Tuning an antibody against a bacterial phosphotyrosine protein phosphatase

The target is a bacterial phosphotyrosine protein phosphatase. The site of interest spans two helical stretches, a strand and nearby loops.

The target sequence is: MKKVLMVCSGNLDRSPTAAMVLAEMCAPMWVASAGTERWAKNKVTQELLEEADIICVMEDAHHRHIHKQFGPEHASKVVVLDVPDNYVCWDADLVRILKPKIRAALGLPTSQ

The starting binder is an antibody Fv: VH: QITLKESGPTLVKPTQTLTLTCTFSGFSLSNGFVYPSWIRQPPGKALEWLASIIYQDFKAYNPSLKSRLTVTKDTSKNQVVLTMTNMDPVDTATYYCARRALRASDYWGQGTLVTVSS VL: DIQMTQSPSSLSTSVGDRVTITCRASQDIVDGLAWYQQKPGKAPKLLIYDASILQSGVASRFSGSGSGTDFTFTISSLQPEDVATYFCQQRLGARLTFGQGTKLEIK

This is the structural model for those sequences.
């Protein structure tokens, strides 16, 4: 199982939900969540970016932030899920959107 | 090997507060993707989820019971505690603790019957 | 709030018969559906998760299918030890809800 970092702005709703969703789909290896904002619960760091094999960001703005703050070396690991900031953490609507997007981003099979 | 054991009173009077403890063996509650859960079953009736402690220690509660429930975790004792206030005879049930991991609740305690009677 | 409607509520059939139990969710739950077996006086046992994936150590006669709102649980050939109550459970978000159960008996 690859090492995956989930990134949103505040690390309050989207990225923690995405981490939970992935952990429940797959046997856990390494899954973490972080945010790009200064006030984020768990801030994105160079160490987190280096450890991840894949970096799933919720919006393109998060990709641009990583590039600006940490440079271009992580760009090839970034996948943009396109999940807007419209959801409460662990909400069924958020999970419903995240499941297929995470499966596609990581090349995971649908439930058979 | 993984085991879960419920402990606490088996008889409670109406209006009293129920406190149940689940003790986990064979894994650590510091694992961030293992979600201790409480589920109850009135005699002859369906299972009803009460509460879970999930990712980043967020606590999720059954909305119809939320005002009466508190769940806490003590990682050093490898225990989870459920508190349910204002008990009523309709709350008579077997109370299970369970581990929610991966894709479902894969380990369950044997359950403890709690009777609420005047 | 996602409600699960399970049918039938009880079923009596013969050893060797095919058994089918259904669950319907009030909202789209994708594949967030599990099936449990519960024998009297025992805790539930997980059989199937993610609608169709067999839990390790569970006999291959058990299967599940469906996605979205309509889900089916099947026992391909009923055995005497399969007498139990069977429950579905949805787990799309943080809140869990269970079907009311199907009591399975042998004629």
């Amino acid at each position: 199982m690859k090492k995956v970092l989930m990134v949103c702005s505040g690390n309050l709703d989207r990225s923690p939900t995405a981490a939970m969703v992935l952990a429940e789909m797959c046997a856990p290896m390494w899954v973490a969540s972080a945010g790009t904002e200064r006030w984020a619960k768990n801030k994105v760091t160079q160490e987190l970016l280096e450890e991840a094999d894949i970096i799933c960001v919720m919006e393109d703005a998060h990709h641009r932030h990583i590039h600006k703050q940490f440079g271009p070396e992580h760009a090839s690991k970034v996948v943009v899920l396109d999940v807007p900031d419209n959801y409460v953490c662990w909400d069924a609507d958020l999970v419903r959107i995240l499941k297929p997007k995470i499966r596609a981003a990581l090349g995971l099979p649908t439930s058979q | 090997q993984i085991t879960l054991k419920e402990s606490g009173p088996t008889l409670v009077k109406p209006t009293q507060t129920l406190t149940l403890t689940c003790t986990f063996s064979g894994f650590s509650l510091s694992n961030g993707f293992v979600y201790p859960s409480w589920i109850r079953q009135p005699p002859g009736k369906a299972l009803e989820w009460l509460a879970s402690i999930i990712y980043q220690d967020f606590k999720a509660y059954n909305p119809s019971l939320k005002s009466r429930l508190t769940v806490t975790k003590d990682t050093s004792k490898n225990q989870v505690v459920l508190t349910m206030t204002n008990m009523d005879p309709v709350d008579t049930a077997t109370y299970y603790c369970a581990r929610r991991a991966l894709r479902a609740s894969d380990y369950w305690g044997q359950g403890t019957l709690v009777t609420v009677s005047s | 709030d996602i409600q699960m409607t399970q049918s039938p509520s009880s079923l009596s059939t013969s050893v060797g018969d095919r058994v089918t139990i259904t669950c319907r969710a009030s909202q789209d739950i994708v594949d967030g559906l599990a099936w449990y077996q519960q024998k009297p006086g025992k805790a539930p046992k997980l059989l199937i998760y993610d609608a169709s994936i067999l839990q390790s150590g569970v006999a291959s006669r058990f299967s599940g299918s469906g996605s979205g709102t309509d889900f089916t649980f099947t026992i391909s050939s009923l055995q005497p030890e399969d007498v139990a109550t069977y429950f579905c459970q949805q787990r799309l978000g943080a809140r869990l809800t269970f079907g009311q159960g199907t009591k399975l008996e042998i004629k």

Binder residues are marked HC (heavy chain) or LC (light chain), unmarked residues belong to the target, and numbering runs sequentially along each chain. All structures and binding outcomes here come from computer prediction, not measurement. Each variant is compared with the baseline, the best design so far.

LC G32 only grazes the target's K99. How would LC G32D change engagement? It is predicted to strengthen it. The aspartate forms a salt bridge with K99, probably the source of the gain, and HC Y55 adds a hydrogen bond to the S33 backbone. This variant becomes the baseline.

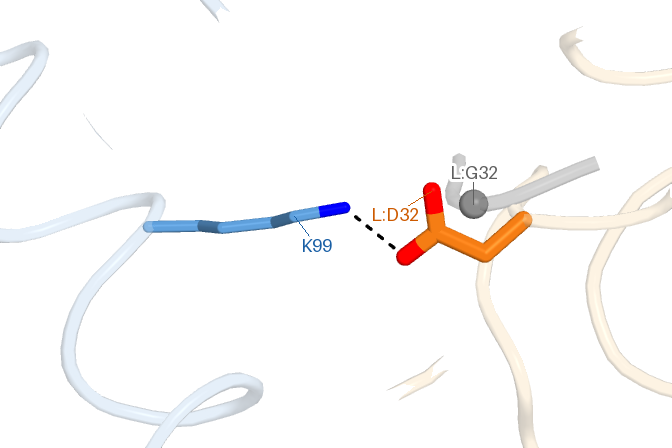
LC G32D beside K99, with the old side chain in gray, the new in orange and the target in blue. These views use one predicted model apiece and draw its polar contacts as dashes; the description keeps to bonds found in a majority of the models.

HC Y55 rests against P16, A19 and M20 and hydrogen-bonds to the S33 backbone. Would you agree that HC Y55F makes a better binder? The prediction is that it binds worse. Phenylalanine still meets A19 and M20 but loses P16 and the hydrogen bond, suggesting that the hydroxyl anchors the ring.

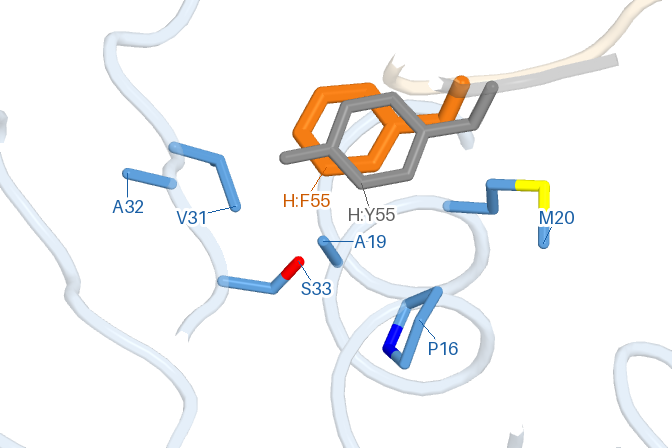
HC Y55F with the target's P16, A19, M20 and S33.

LC L92 sits against A92 and V95 on a target helix. Would you expect LC L92D to help? No, it should hinder engagement severely. No reliable bound arrangement emerges, so the new contacts are unknown, but burying a charge against these nonpolar residues is likely costly.

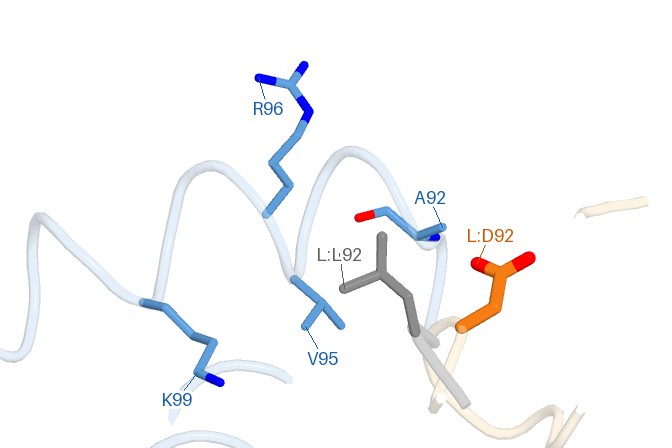
LC L92D with the target's A92, V95, R96 and K99.

HC Y55 holds P16, A19, M20 and S33, HC R100 leans on W90, and HC A101 has no lasting contact. What happens to affinity with HC Y55R/R100K/A101L? Predicted affinity falls. HC K100 forms a salt bridge with E24, but HC R55 merely brushes K41, and HC L101 stays off the target. Losing the tyrosine is a plausible cause, though the mutations cannot be separated here.

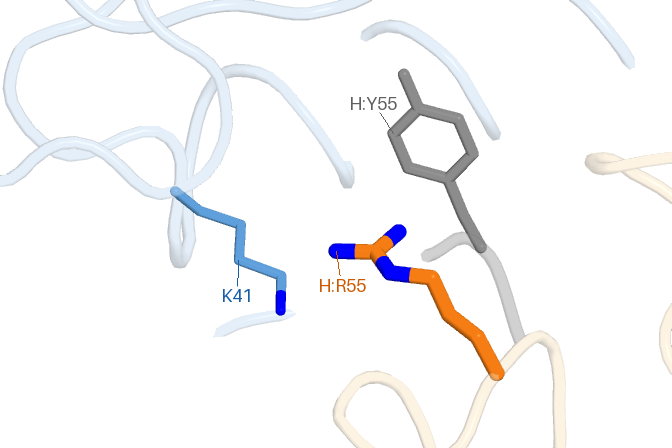
HC Y55R near the target's K41, with the old binder laid onto the new pose.

HC F33 covers M20, A23 and V31. Is it true that HC F33V would leave binding unaffected? No, modelled binding drops. Valine scarcely reaches A23, and HC Y55 and HC Q56 lose their hydrogen bonds to S33. The larger ring seems both to fill this hydrophobic patch and to steady nearby contacts.

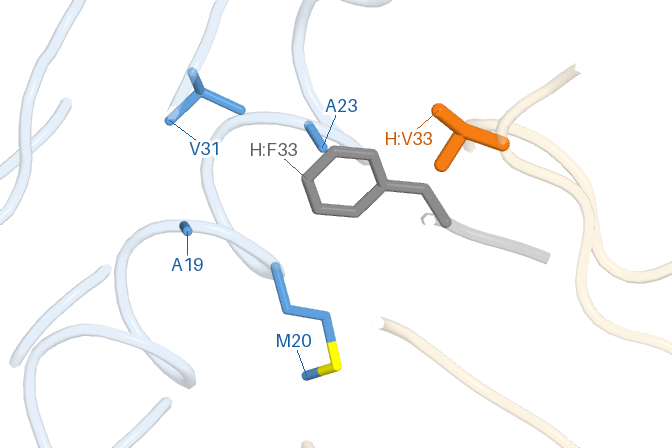
HC F33V with the target's A19, M20, A23 and V31.

HC F58 lies against L12, P16 and K41. How would HC F58K alter engagement? Computed engagement strengthens, and the mutation joins the baseline. Lysine hydrogen-bonds to the L12 backbone and lies along P16 and C89. These contacts apparently outweigh the nearby positive charge of K41.

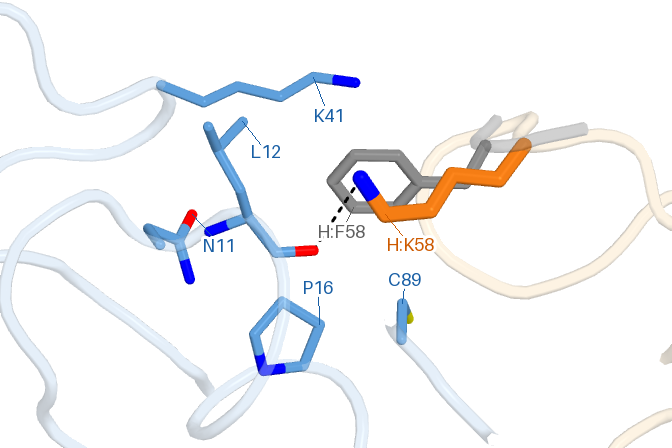
HC F58K with the target's L12, P16, K41 and C89.

HC L102 touches A23, LC Q27 grazes R96, and LC A94 meets W90 through packing and a backbone hydrogen bond. Would you agree that HC L102Q with LC Q27E/A94G beats the baseline? Yes, it is predicted to bind better, and all three mutations carry forward. HC Q102 still touches A23, LC G94 keeps only the backbone bond, and LC E27 forms a salt bridge with R96 despite the nearby acidic D93. That bridge may help, but no mutation can be credited alone.

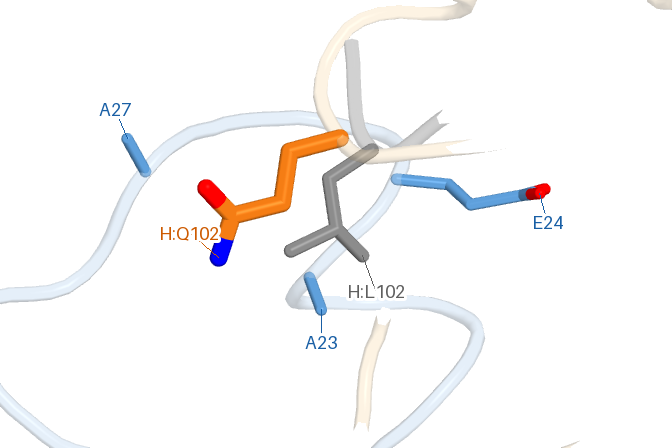
HC L102Q with the target's A23, E24 and A27.

HC Q56 hydrogen-bonds to N11, contacts P16 and K41, and bonds to K41 through its own backbone. Should HC Q56K help? No, it is expected to hinder engagement greatly. Lysine bonds to N11 and S33 but gives up P16 and K41. Another positive charge may be poorly tolerated near K41 and HC K58.

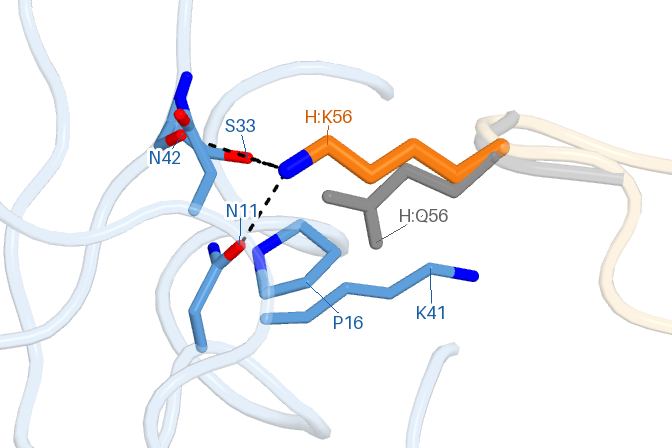
HC Q56K with the target's N11, P16, S33 and K41.

HC Y55 now bonds to both the backbone and side chain of S33 while covering P16, A19 and M20. What does HC Y55Q do to affinity? Predicted affinity falls steeply. Glutamine retains only P16, and contacts gained elsewhere do not compensate. A flexible polar group apparently cannot replace a ring that packs and positions a hydroxyl at once.

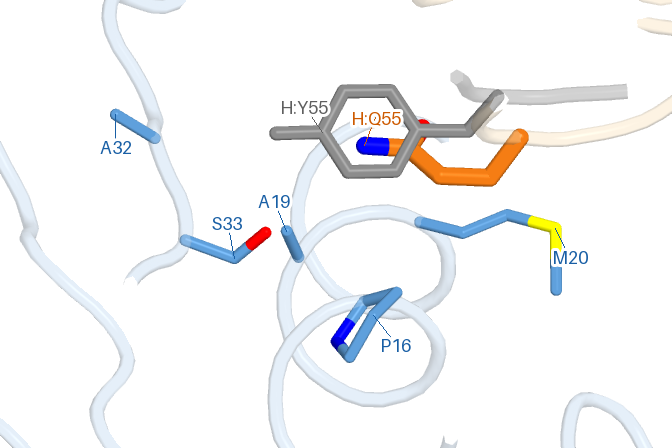
HC Y55Q with the target's P16, A19, M20 and S33.

HC Y35 contacts M20 and W90, HC Q56 holds N11, P16 and K41, and HC R103 skims A23, E24 and A27. Would HC Y35F/Q56R/R103G leave binding unaffected? No, computed binding drops sharply. The binder shifts: HC F35 moves to A23 and E24, HC R56 hardly reaches S33, and HC G103 makes a backbone bond with E24. Several contacts with M20 disappear, which may explain the loss without showing which mutation is responsible.

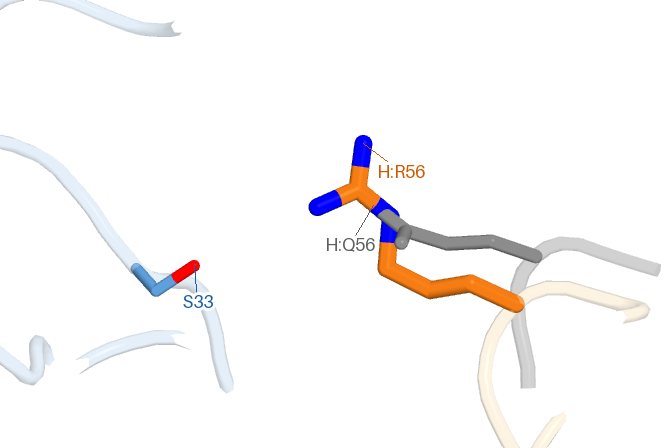
HC Q56R near the target's S33, with the old binder laid onto the new pose.

LC D28 hydrogen-bonds to R96 through its backbone. How would LC D28R change engagement? It greatly weakens predicted engagement, leaving no dependable placement of the binder. Although the original bond uses the backbone, side-chain charge probably still matters, since arginine would put a positive group near R96.

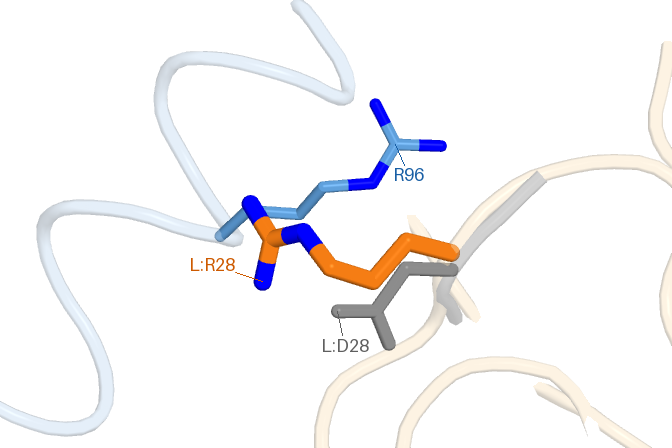
LC D28R with the target's R96.

HC F33 now spans A19, M20, A23 and V31. Would you agree that HC F33Y improves on the baseline? The prediction disagrees: it binds far worse. Tyrosine gains a hydrogen bond to the V31 backbone but loses M20, while HC I54 also leaves M20 and HC Y55 loses its bond to the S33 backbone. Accommodating the hydroxyl seems to disturb the surrounding fit.

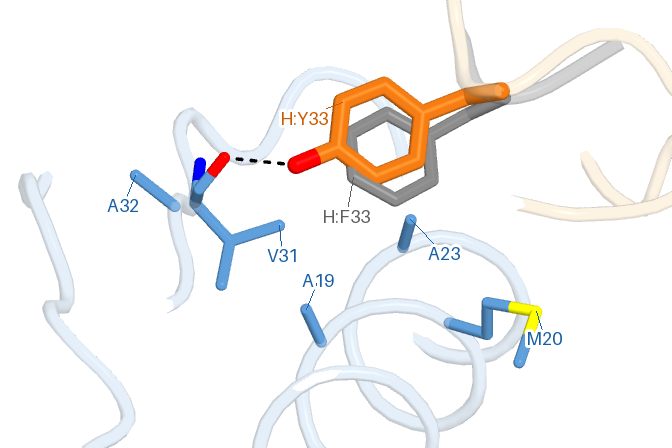
HC F33Y with the target's A19, M20, A23 and V31.

HC K58 bonds to the L12 backbone and contacts P16 and C89, HC Q102 touches A23, and LC L92 covers A92, V95 and R96. What happens to affinity with HC K58F/Q102P plus LC L92F? Modelled affinity falls a long way. HC P102 adds contact with E24 and LC F92 with K99, but HC F58 lacks the hydrogen bond and HC R100 leaves W90. Reversing the favorable lysine mutation probably contributes, though the proline and the bulkier ring may too.

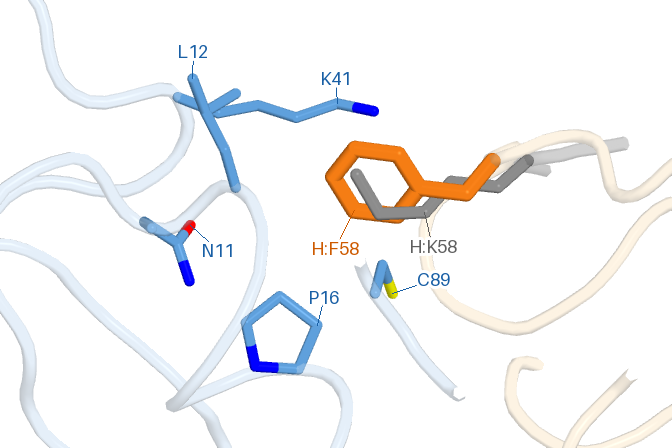
HC K58F with the target's L12, P16, K41 and C89.

HC R103 makes only glancing contact with A23, E24 and A27. Is it true that HC R103S would leave binding unaffected? Yes, predicted binding is essentially the same, and the baseline keeps its arginine. Serine makes no lasting contact, suggesting that this side chain contributes little.

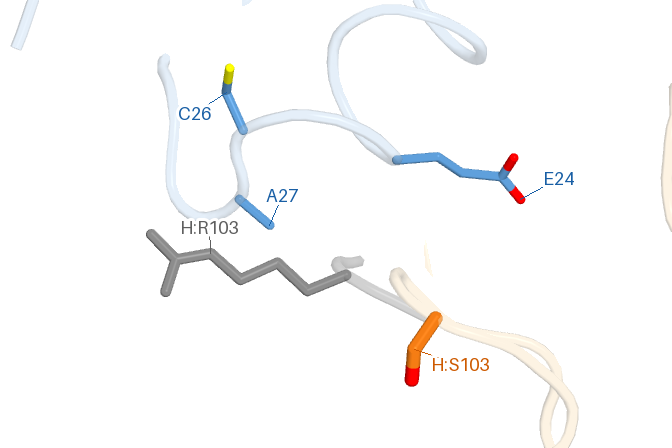
HC R103S with the target's E24, C26 and A27.

LC G94 shares a backbone hydrogen bond with W90. How would LC G94I affect engagement? Computed engagement weakens. Isoleucine keeps the bond and adds packing against W90, so the contacts do not explain the result. Perhaps a branched side chain strains the loop.

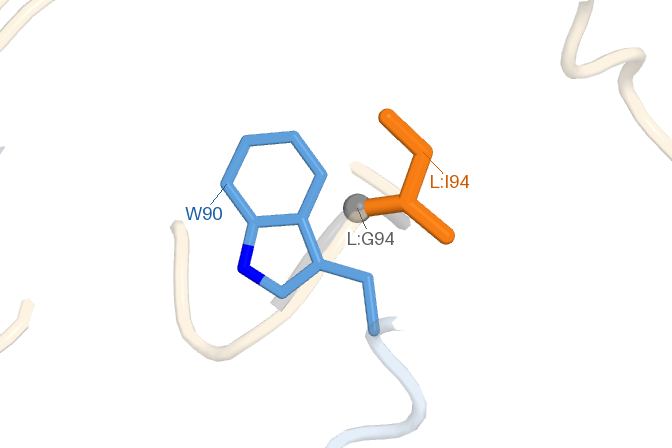
LC G94I with the target's W90.

LC L92 reaches across A92, V95 and R96. Would you agree that LC L92V is a better binder? It is predicted to be worse. Valine keeps A92 and V95 but loses R96, so length appears to matter here as well as hydrophobicity.

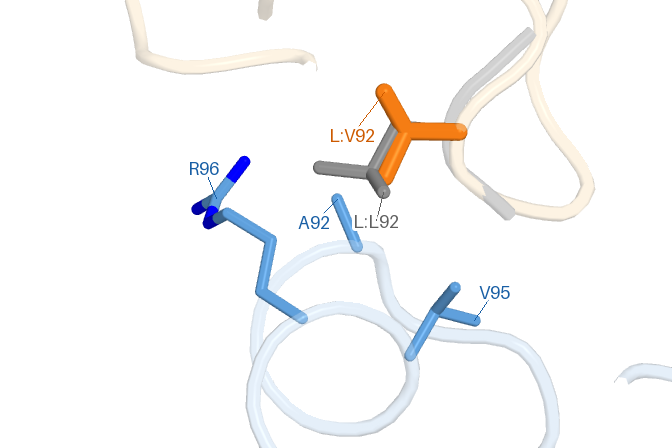
LC L92V with the target's A92, V95 and R96.

LC G93 lightly brushes W90 and V95. Would you expect LC G93L to help? No, it should hinder engagement badly. Leucine contacts A92 and V95, but the binder moves, pulling HC F33 off A19 and M20 and HC Y35 off M20. There is probably no room for this side chain in the original arrangement.

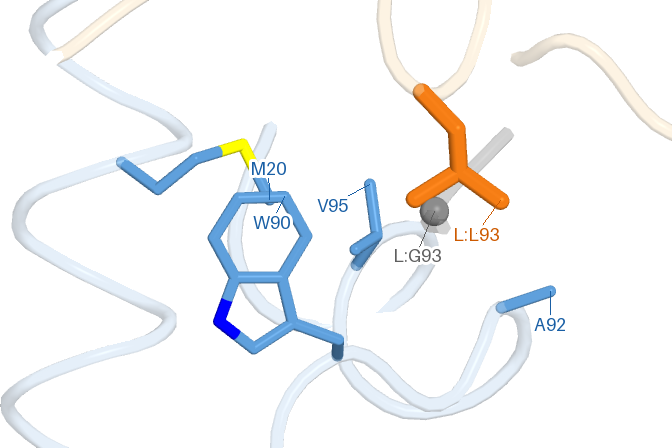
LC G93L with the target's M20, W90, A92 and V95.

The best design in the series carries HC F58K/L102Q and LC Q27E/G32D/A94G. It has a confidently modelled interface and is predicted to bind far better than the start.

Its sequence is: VH: QITLKESGPTLVKPTQTLTLTCTFSGFSLSNGFVYPSWIRQPPGKALEWLASIIYQDKKAYNPSLKSRLTVTKDTSKNQVVLTMTNMDPVDTATYYCARRAQRASDYWGQGTLVTVSS VL: DIQMTQSPSSLSTSVGDRVTITCRASEDIVDDLAWYQQKPGKAPKLLIYDASILQSGVASRFSGSGSGTDFTFTISSLQPEDVATYFCQQRLGGRLTFGQGTKLEIK

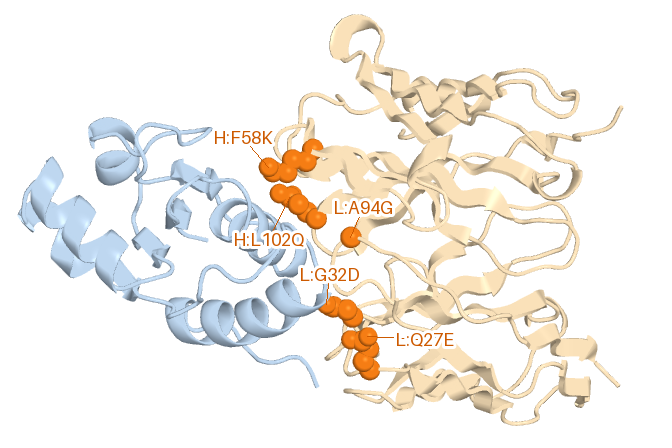
The whole final complex, with the target in pale blue, the binder in pale orange and side chains that differ from the start as orange spheres.

Against this target, the predictions favor closely fitted aromatic rings over the patch around A19 and M20: phenylalanine at HC 33, and tyrosine at HC 55, where the hydroxyl reaches S33. The two rings are not interchangeable. HC Y35 and HC I54 extend the packing to W90, and HC R100 pairs with E24, though none of these is varied alone. Along the target's loops, the favored side chains make hydrogen bonds, with glutamine at HC 56 meeting N11 and lysine at HC 58 meeting the L12 backbone.

On the light chain, the predictions favor acidic residues facing R96 and K99, with the clearest support at LC 28 and LC 32 and further salt bridges from LC 27 and LC 31. They also favor leucine at LC 92, followed by small residues at LC 93 and LC 94 beside W90. HC 103 appears more forgiving. The changes to avoid are positive charge at LC 28 or HC 56, a charged or shorter side chain at LC 92, bulk at LC 93 or LC 94, and new contacts that cost the binder its packing around M20.